The binder covers a run of strand near the C-terminus of a bacterial IrrE N-terminal-like domain-containing protein, together with the neighbouring loops and helices. It is a 65-residue minibinder that pairs its third strand with the target's and lays a helix alongside. All structures and binding effects here are computed; none of these designs was made or tested.

Target: MDKAEKLMAHFPGINYIFDPAMPDGQKGLYIDNHVYLNPRQTSEELTDTVAEEIAHYLTSSGDITPQDTKEKRKQEQKARDLGATLVVSPQDIIDCYKERFSTVWECADYLGINKDSLEHAVKVYARMYEDGLSYKNYRILFRGNGTIGVIEFFDD

Starting binder: MIWFYFDRDRDLFVAFYLIGRDKNGKLVEAKFRALRNRDEDEDDEELYEEFRELFEEFVDDFFFR

Below, residues numbered up to 65 belong to the binder and those above 90 to the target. Each step mutates the best design so far and is compared with it.

## Step 1: L27K, E29R

Both sit on the binder's third strand. L27 grazes the target's D156, while E29 packs against F154 and pairs with its backbone. The variant ranks higher, and both mutations are carried forward. K27 and R29 each form a salt bridge with D156, and R29 keeps the F154 contacts. Positive charge probably suits the target's acidic tail.

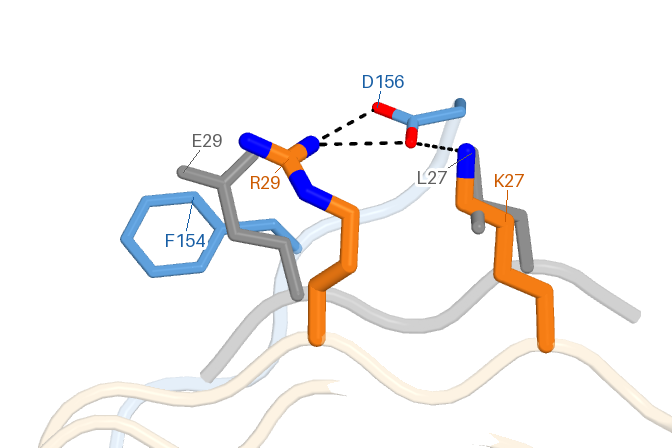
E29R and L27K beside F154 and D156, with old side chains gray, new ones orange and target residues blue. These views use one predicted model apiece and draw its polar contacts as dashes; the text goes by what most predictions agree on, which may be fewer bonds.

## Step 2: K31A, R38E

K31 pairs with the backbone of E152 and packs on F154, close to the like-charged R100. R38, in a loop, has no steady partner. The ranking is essentially unchanged, so neither mutation is kept. A31 preserves the pairing and packing without the charge, and E38 rests on T103 and W105, to no evident net benefit.

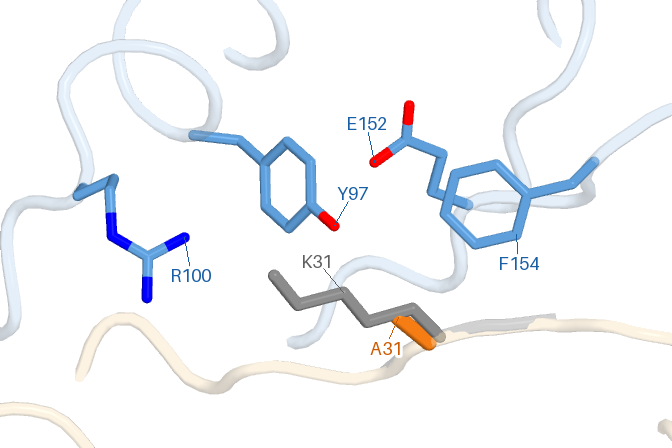
K31A with target residues Y97, R100, E152 and F154.

## Step 3: R33L

R33, on the third strand, pairs with V150, packs on Y97 and the like-charged R100, and hydrogen-bonds to the backbone of Y97. Leucine is predicted to destabilize the complex severely and is dropped. No reliable placement of the binder emerges, but leucine's side chain cannot donate that hydrogen bond, a plausible cause.

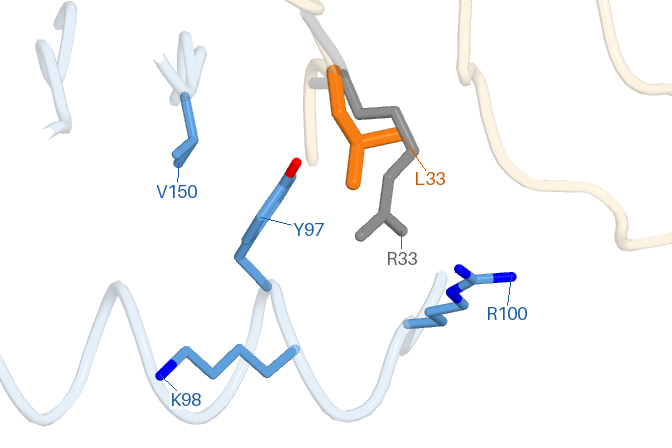
R33L with target residues Y97, K98, R100 and V150.

## Step 4: F13D, K31A, R38E, F58N

The mutations of step 2 return with two others. F13, in a loop, lies against R100, F101 and S102; F58, on the helix, packs on L141, I151 and F153. This design ranks far higher, and all four are carried forward.

The binder shifts, and K27 loses its salt bridge. D13 only brushes S102, A31 holds its contacts, E38 hydrogen-bonds to W105, and N58 hydrogen-bonds to R139 while still touching I151. Since K31A and R38E were neutral as a pair, the gain probably involves F13D, F58N or both.

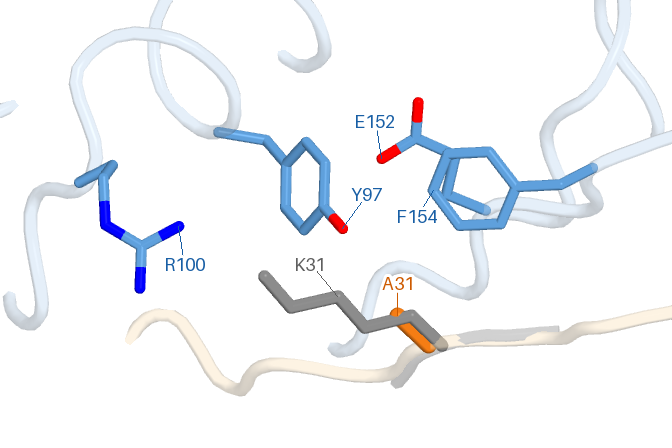
K31A with target residues Y97, R100, E152 and F154.

## Step 5: R33M, N37P

R33 now hydrogen-bonds to the backbones of both Y97 and F101. N37, in the loop after the strand, hydrogen-bonds to K115, E119, N145 and T147. The variant ranks much lower and is discarded. M33 keeps the packing and strand pairing but loses the side-chain hydrogen bonds, and P37 merely touches G146. Either loss of polar contacts could be responsible.

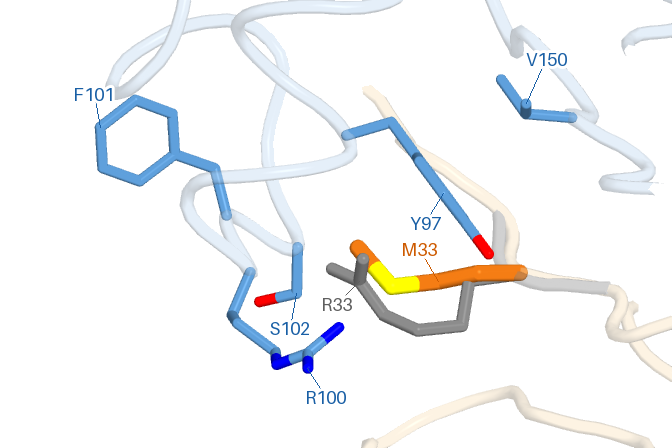
R33M with target residues Y97, R100, F101, S102 and V150.

## Step 6: R33W

Tryptophan replaces the arginine lying against Y97 and R100. Predicted stability falls sharply, and arginine stays. The binder finds no dependable position; a rigid ring probably cannot mimic arginine's long reach to the target backbone.

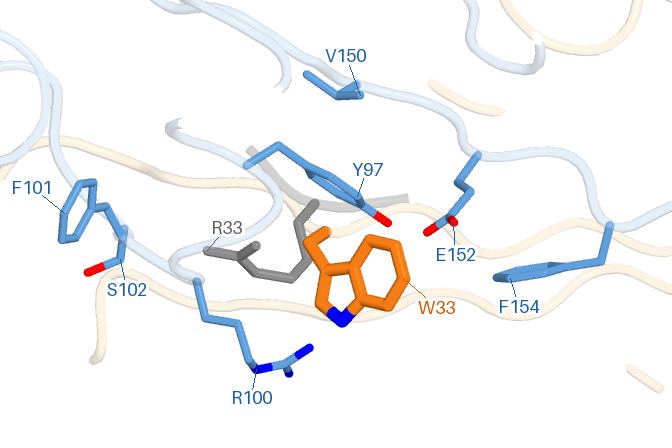
R33W laid onto the earlier design's pose, with target residues including Y97, R100, F101 and V150.

## Step 7: L12F

L12 lies in a loop and makes no lasting target contact. With phenylalanine the design ranks higher and becomes the best so far. F12 only skims S102. Elsewhere, F51 gains packing on L141, while A30 leaves F153 and R33 loses its bond to F101. These contacts do not readily explain the gain.

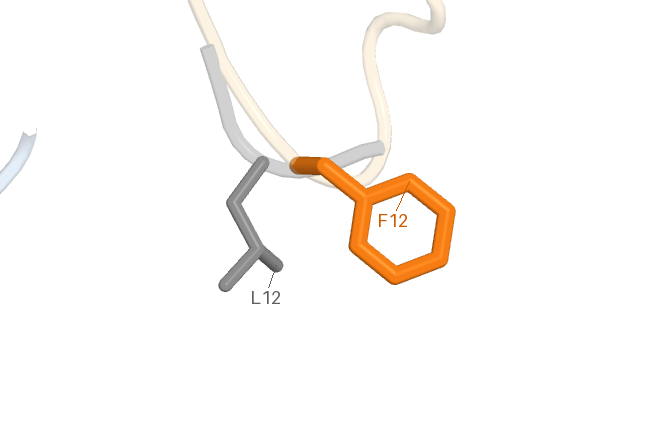
L12F, with no target residue close enough to be drawn.

## Step 8: V28K, R33L

V28, on the third strand, has no steady partner, and R33 hydrogen-bonds to the backbone of Y97. The pair ranks lower and is set aside. K28 barely reaches F154 and D155. L33 still packs on Y97 and R100 but lacks the hydrogen bond, the likelier source of the decline.

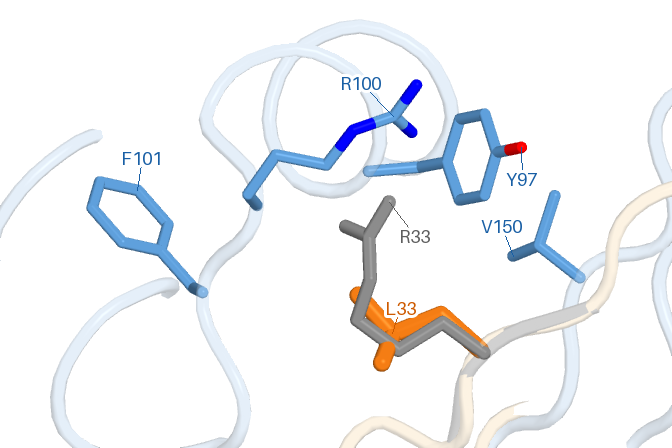
R33L with target residues Y97, R100, F101 and V150.

## Step 9: L35I

L35 pairs with the backbone of I148 and packs among F101, C107 and I148. Its isomer is predicted to destabilize the complex strongly, so leucine remains. I35 keeps the pairing and C107, but trades packing on F101 and I148 for T103 and V104. Isoleucine branches nearer the backbone, which suggests that this pocket selects for shape as well as hydrophobicity.

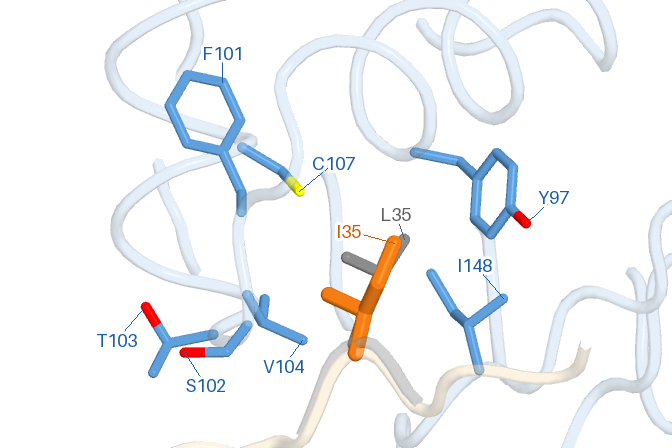
L35I with target residues including F101, T103, V104, C107 and I148.

## Step 10: R33L, R36I

R33 contacts Y97 and R100, while R36 makes backbone hydrogen bonds with S102 and V104. The variant ranks far lower and is not kept. I36 preserves those bonds, but L33 loses both the Y97 hydrogen bond and the R100 packing. The binder's E42 and L47 also release R143. The result fits a need for R33 without clearing R36I.

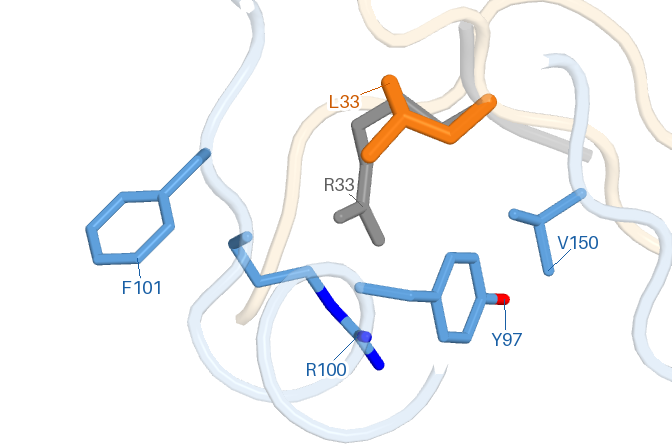
R33L with target residues Y97, R100, F101 and V150.

## Step 11: A15T

A15, on the second strand, has no steady contact with the target. Threonine sends the design far down the ranking and is dropped. T15 scarcely touches R100, yet F51 loses R143 and T147, and N58 loses its bond to R139. The extra bulk may disturb how the binder sits, though the local contacts give no clear explanation.

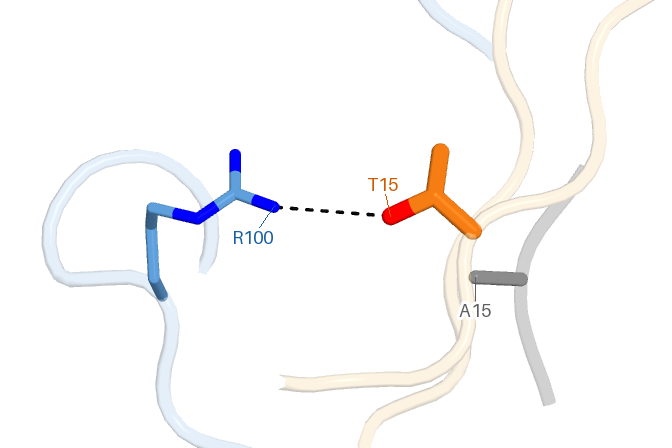
A15T with target residue R100.

## Step 12: L35W, R36L, E38Q, D39W

L35 occupies its pocket, R36 bonds to S102 and V104, E38 rests on T103, and D39 forms a salt bridge with K115. Together the mutations are predicted to destabilize the complex greatly, and none is kept. W35 spreads onto C96, Y97, S102 and T103, but L36 loses the backbone bonds, and Q38 and W39 have no steady partners. The large ring may displace the adjoining loop, although no single mutation can be blamed.

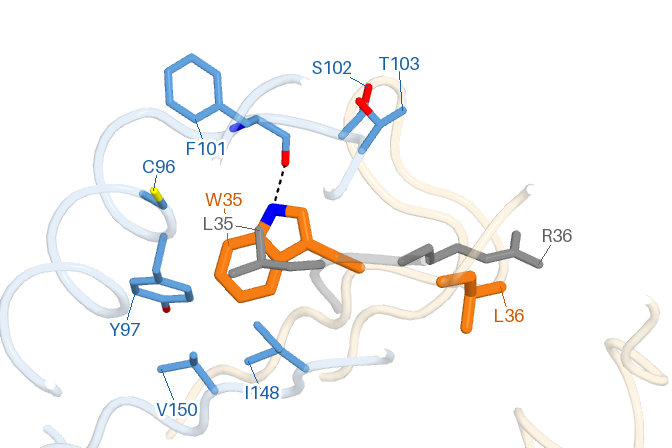
L35W and R36L with target residues including C96, Y97, F101, S102 and I148.

## Step 13: R33L

The arginine that bonds to Y97 is again changed alone, now in the design containing F12. The variant ranks much lower, and R33 is retained. L33 maintains the V150 pairing and packs on Y97 and R100, but the Y97 hydrogen bond is gone, and N37 and D39 let go of K115. Packing alone appears insufficient here.

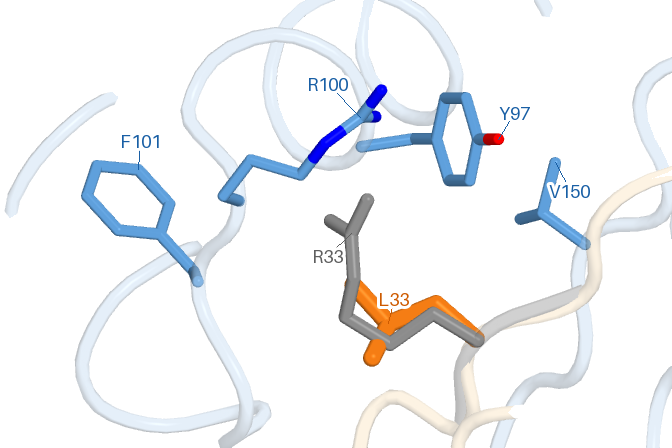
R33L with target residues Y97, R100, F101 and V150.

## Step 14: A31F, R33Q, N37S, E50Q

A31 pairs with E152, R33 bonds to Y97, N37 has partners including K115 and E119, and E50, on the helix, forms a salt bridge with R143. A large loss of stability is predicted, and the set is discarded. F31 adds packing on Y97 and F154, but Q33 bonds to the backbone of F101 instead of Y97. S37 loses K115, and Q50 reduces the salt bridge to a hydrogen bond. The polar changes together may outweigh the added packing.

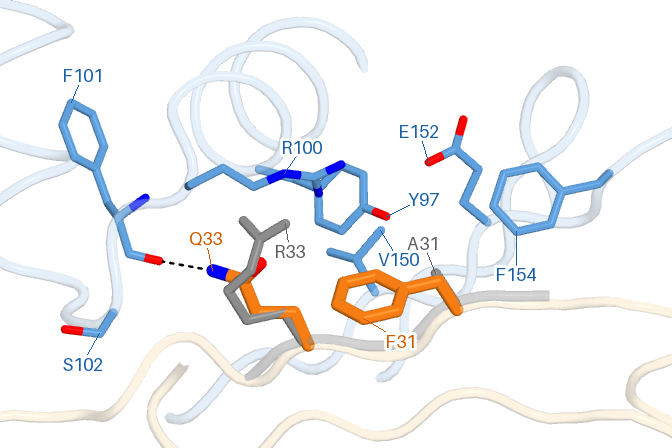
R33Q and A31F with target residues including Y97, R100, F101, E152 and F154.

## Step 15: V28K, E40S

V28 lacks a steady partner; E40, in the loop, touches N145 and lies near the like-charged E119. The design ranks about level, so neither mutation is adopted. K28 forms a salt bridge with D155 and S40 hydrogen-bonds to N145, while E50 loses packing on R143. The new polar contacts may do little more than replace bonds to water.

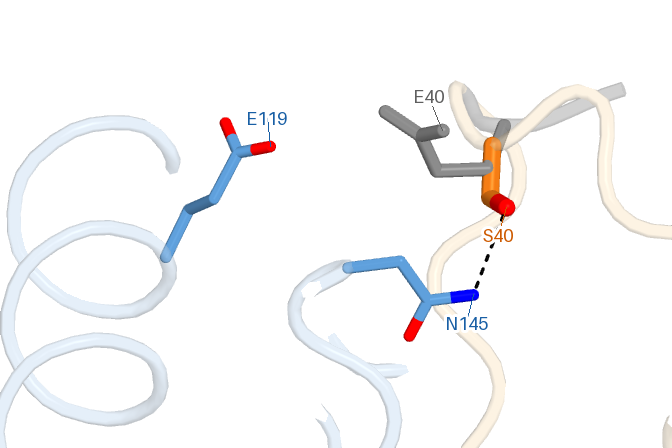
E40S with target residues E119 and N145.

## Step 16: K26F, D39R, F62V, F63Y

K26 and D39 form salt bridges with D155 and K115 respectively, and F62 and F63, at the helix end, pack on F153. The combination ranks far lower and is dropped. R39 finds new salt bridges with D116 and E119, but F26, V62 and Y63 make no steady contacts. Losing the hold on the target's tail is a plausible cause.

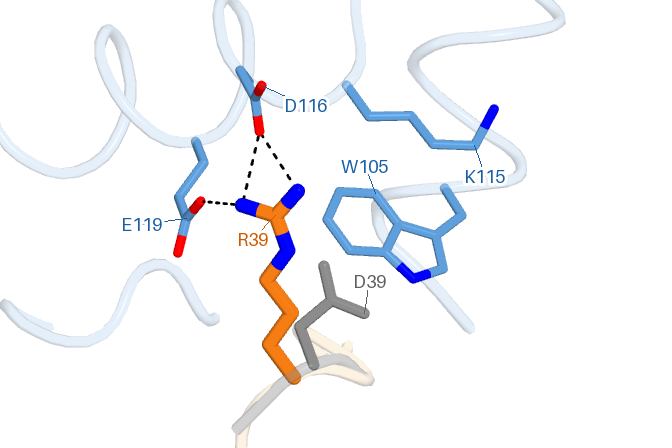
D39R with target residues W105, K115, D116 and E119.

## Step 17: K26Y, L35M, L54M, F62L

K26 bridges to D155, L35 sits against F101, and the helix residues L54 and F62 pack on L141 and F153 respectively. These mutations are predicted to destabilize the complex markedly and are not kept. M54 and L62 retain their partners, but Y26 loses the salt bridge, M35 moves from F101 toward C96 and Y97, and F63 leaves F153. Any of these could contribute.

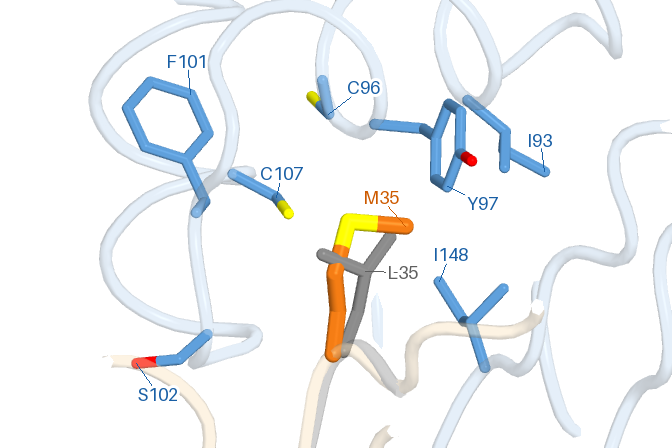
L35M with target residues including C96, Y97, F101, C107 and I148.

## What the target wants

The best design overall comes from step 7. It carries L12F, F13D, L27K, E29R, K31A, R38E and F58N, and ranks far above the start.

Final binder: MIWFYFDRDRDFDVAFYLIGRDKNGKKVRAAFRALRNEDEDEDDEELYEEFRELFEENVDDFFFR

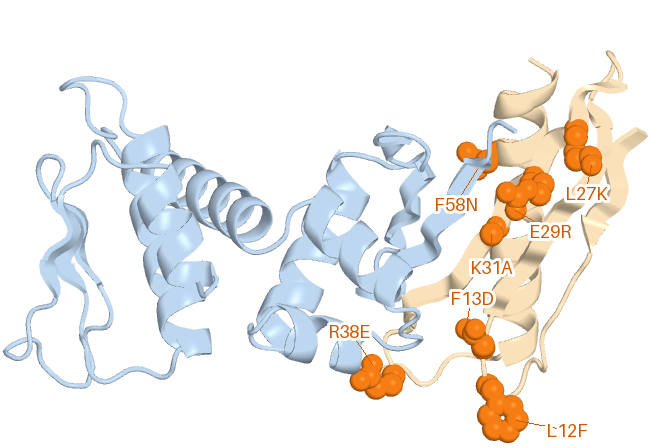
The final complex, with the target pale blue, the binder pale orange and side chains that differ from the start as orange spheres.

The predictions favor a binder strand that pairs with the target's I148, V150, E152 and F154. Two of its side chains stand out: arginine at 33, reaching the backbone of Y97 despite the nearby R100, and leucine at 35, fitted among F101, C107 and I148. Every variant replacing either ranks lower.

The evidence around this core comes mostly from grouped mutations and modelled contacts. It favors positive residues at 26 and 29 for the acidic tail, asparagine at 37 and aspartate at 39 facing K115, and acidic residues at 42 and 50 beside R143. On the helix, F51, L54, F55, F62 and F63 cover the hydrophobic surface of L141, I151 and F153, while the polar N58 meets R139.

The predictions argue against hydrophobic replacements at 33, isoleucine at 35 and threonine at 15, and more tentatively against giving up the D155 salt bridge or the packing on F153.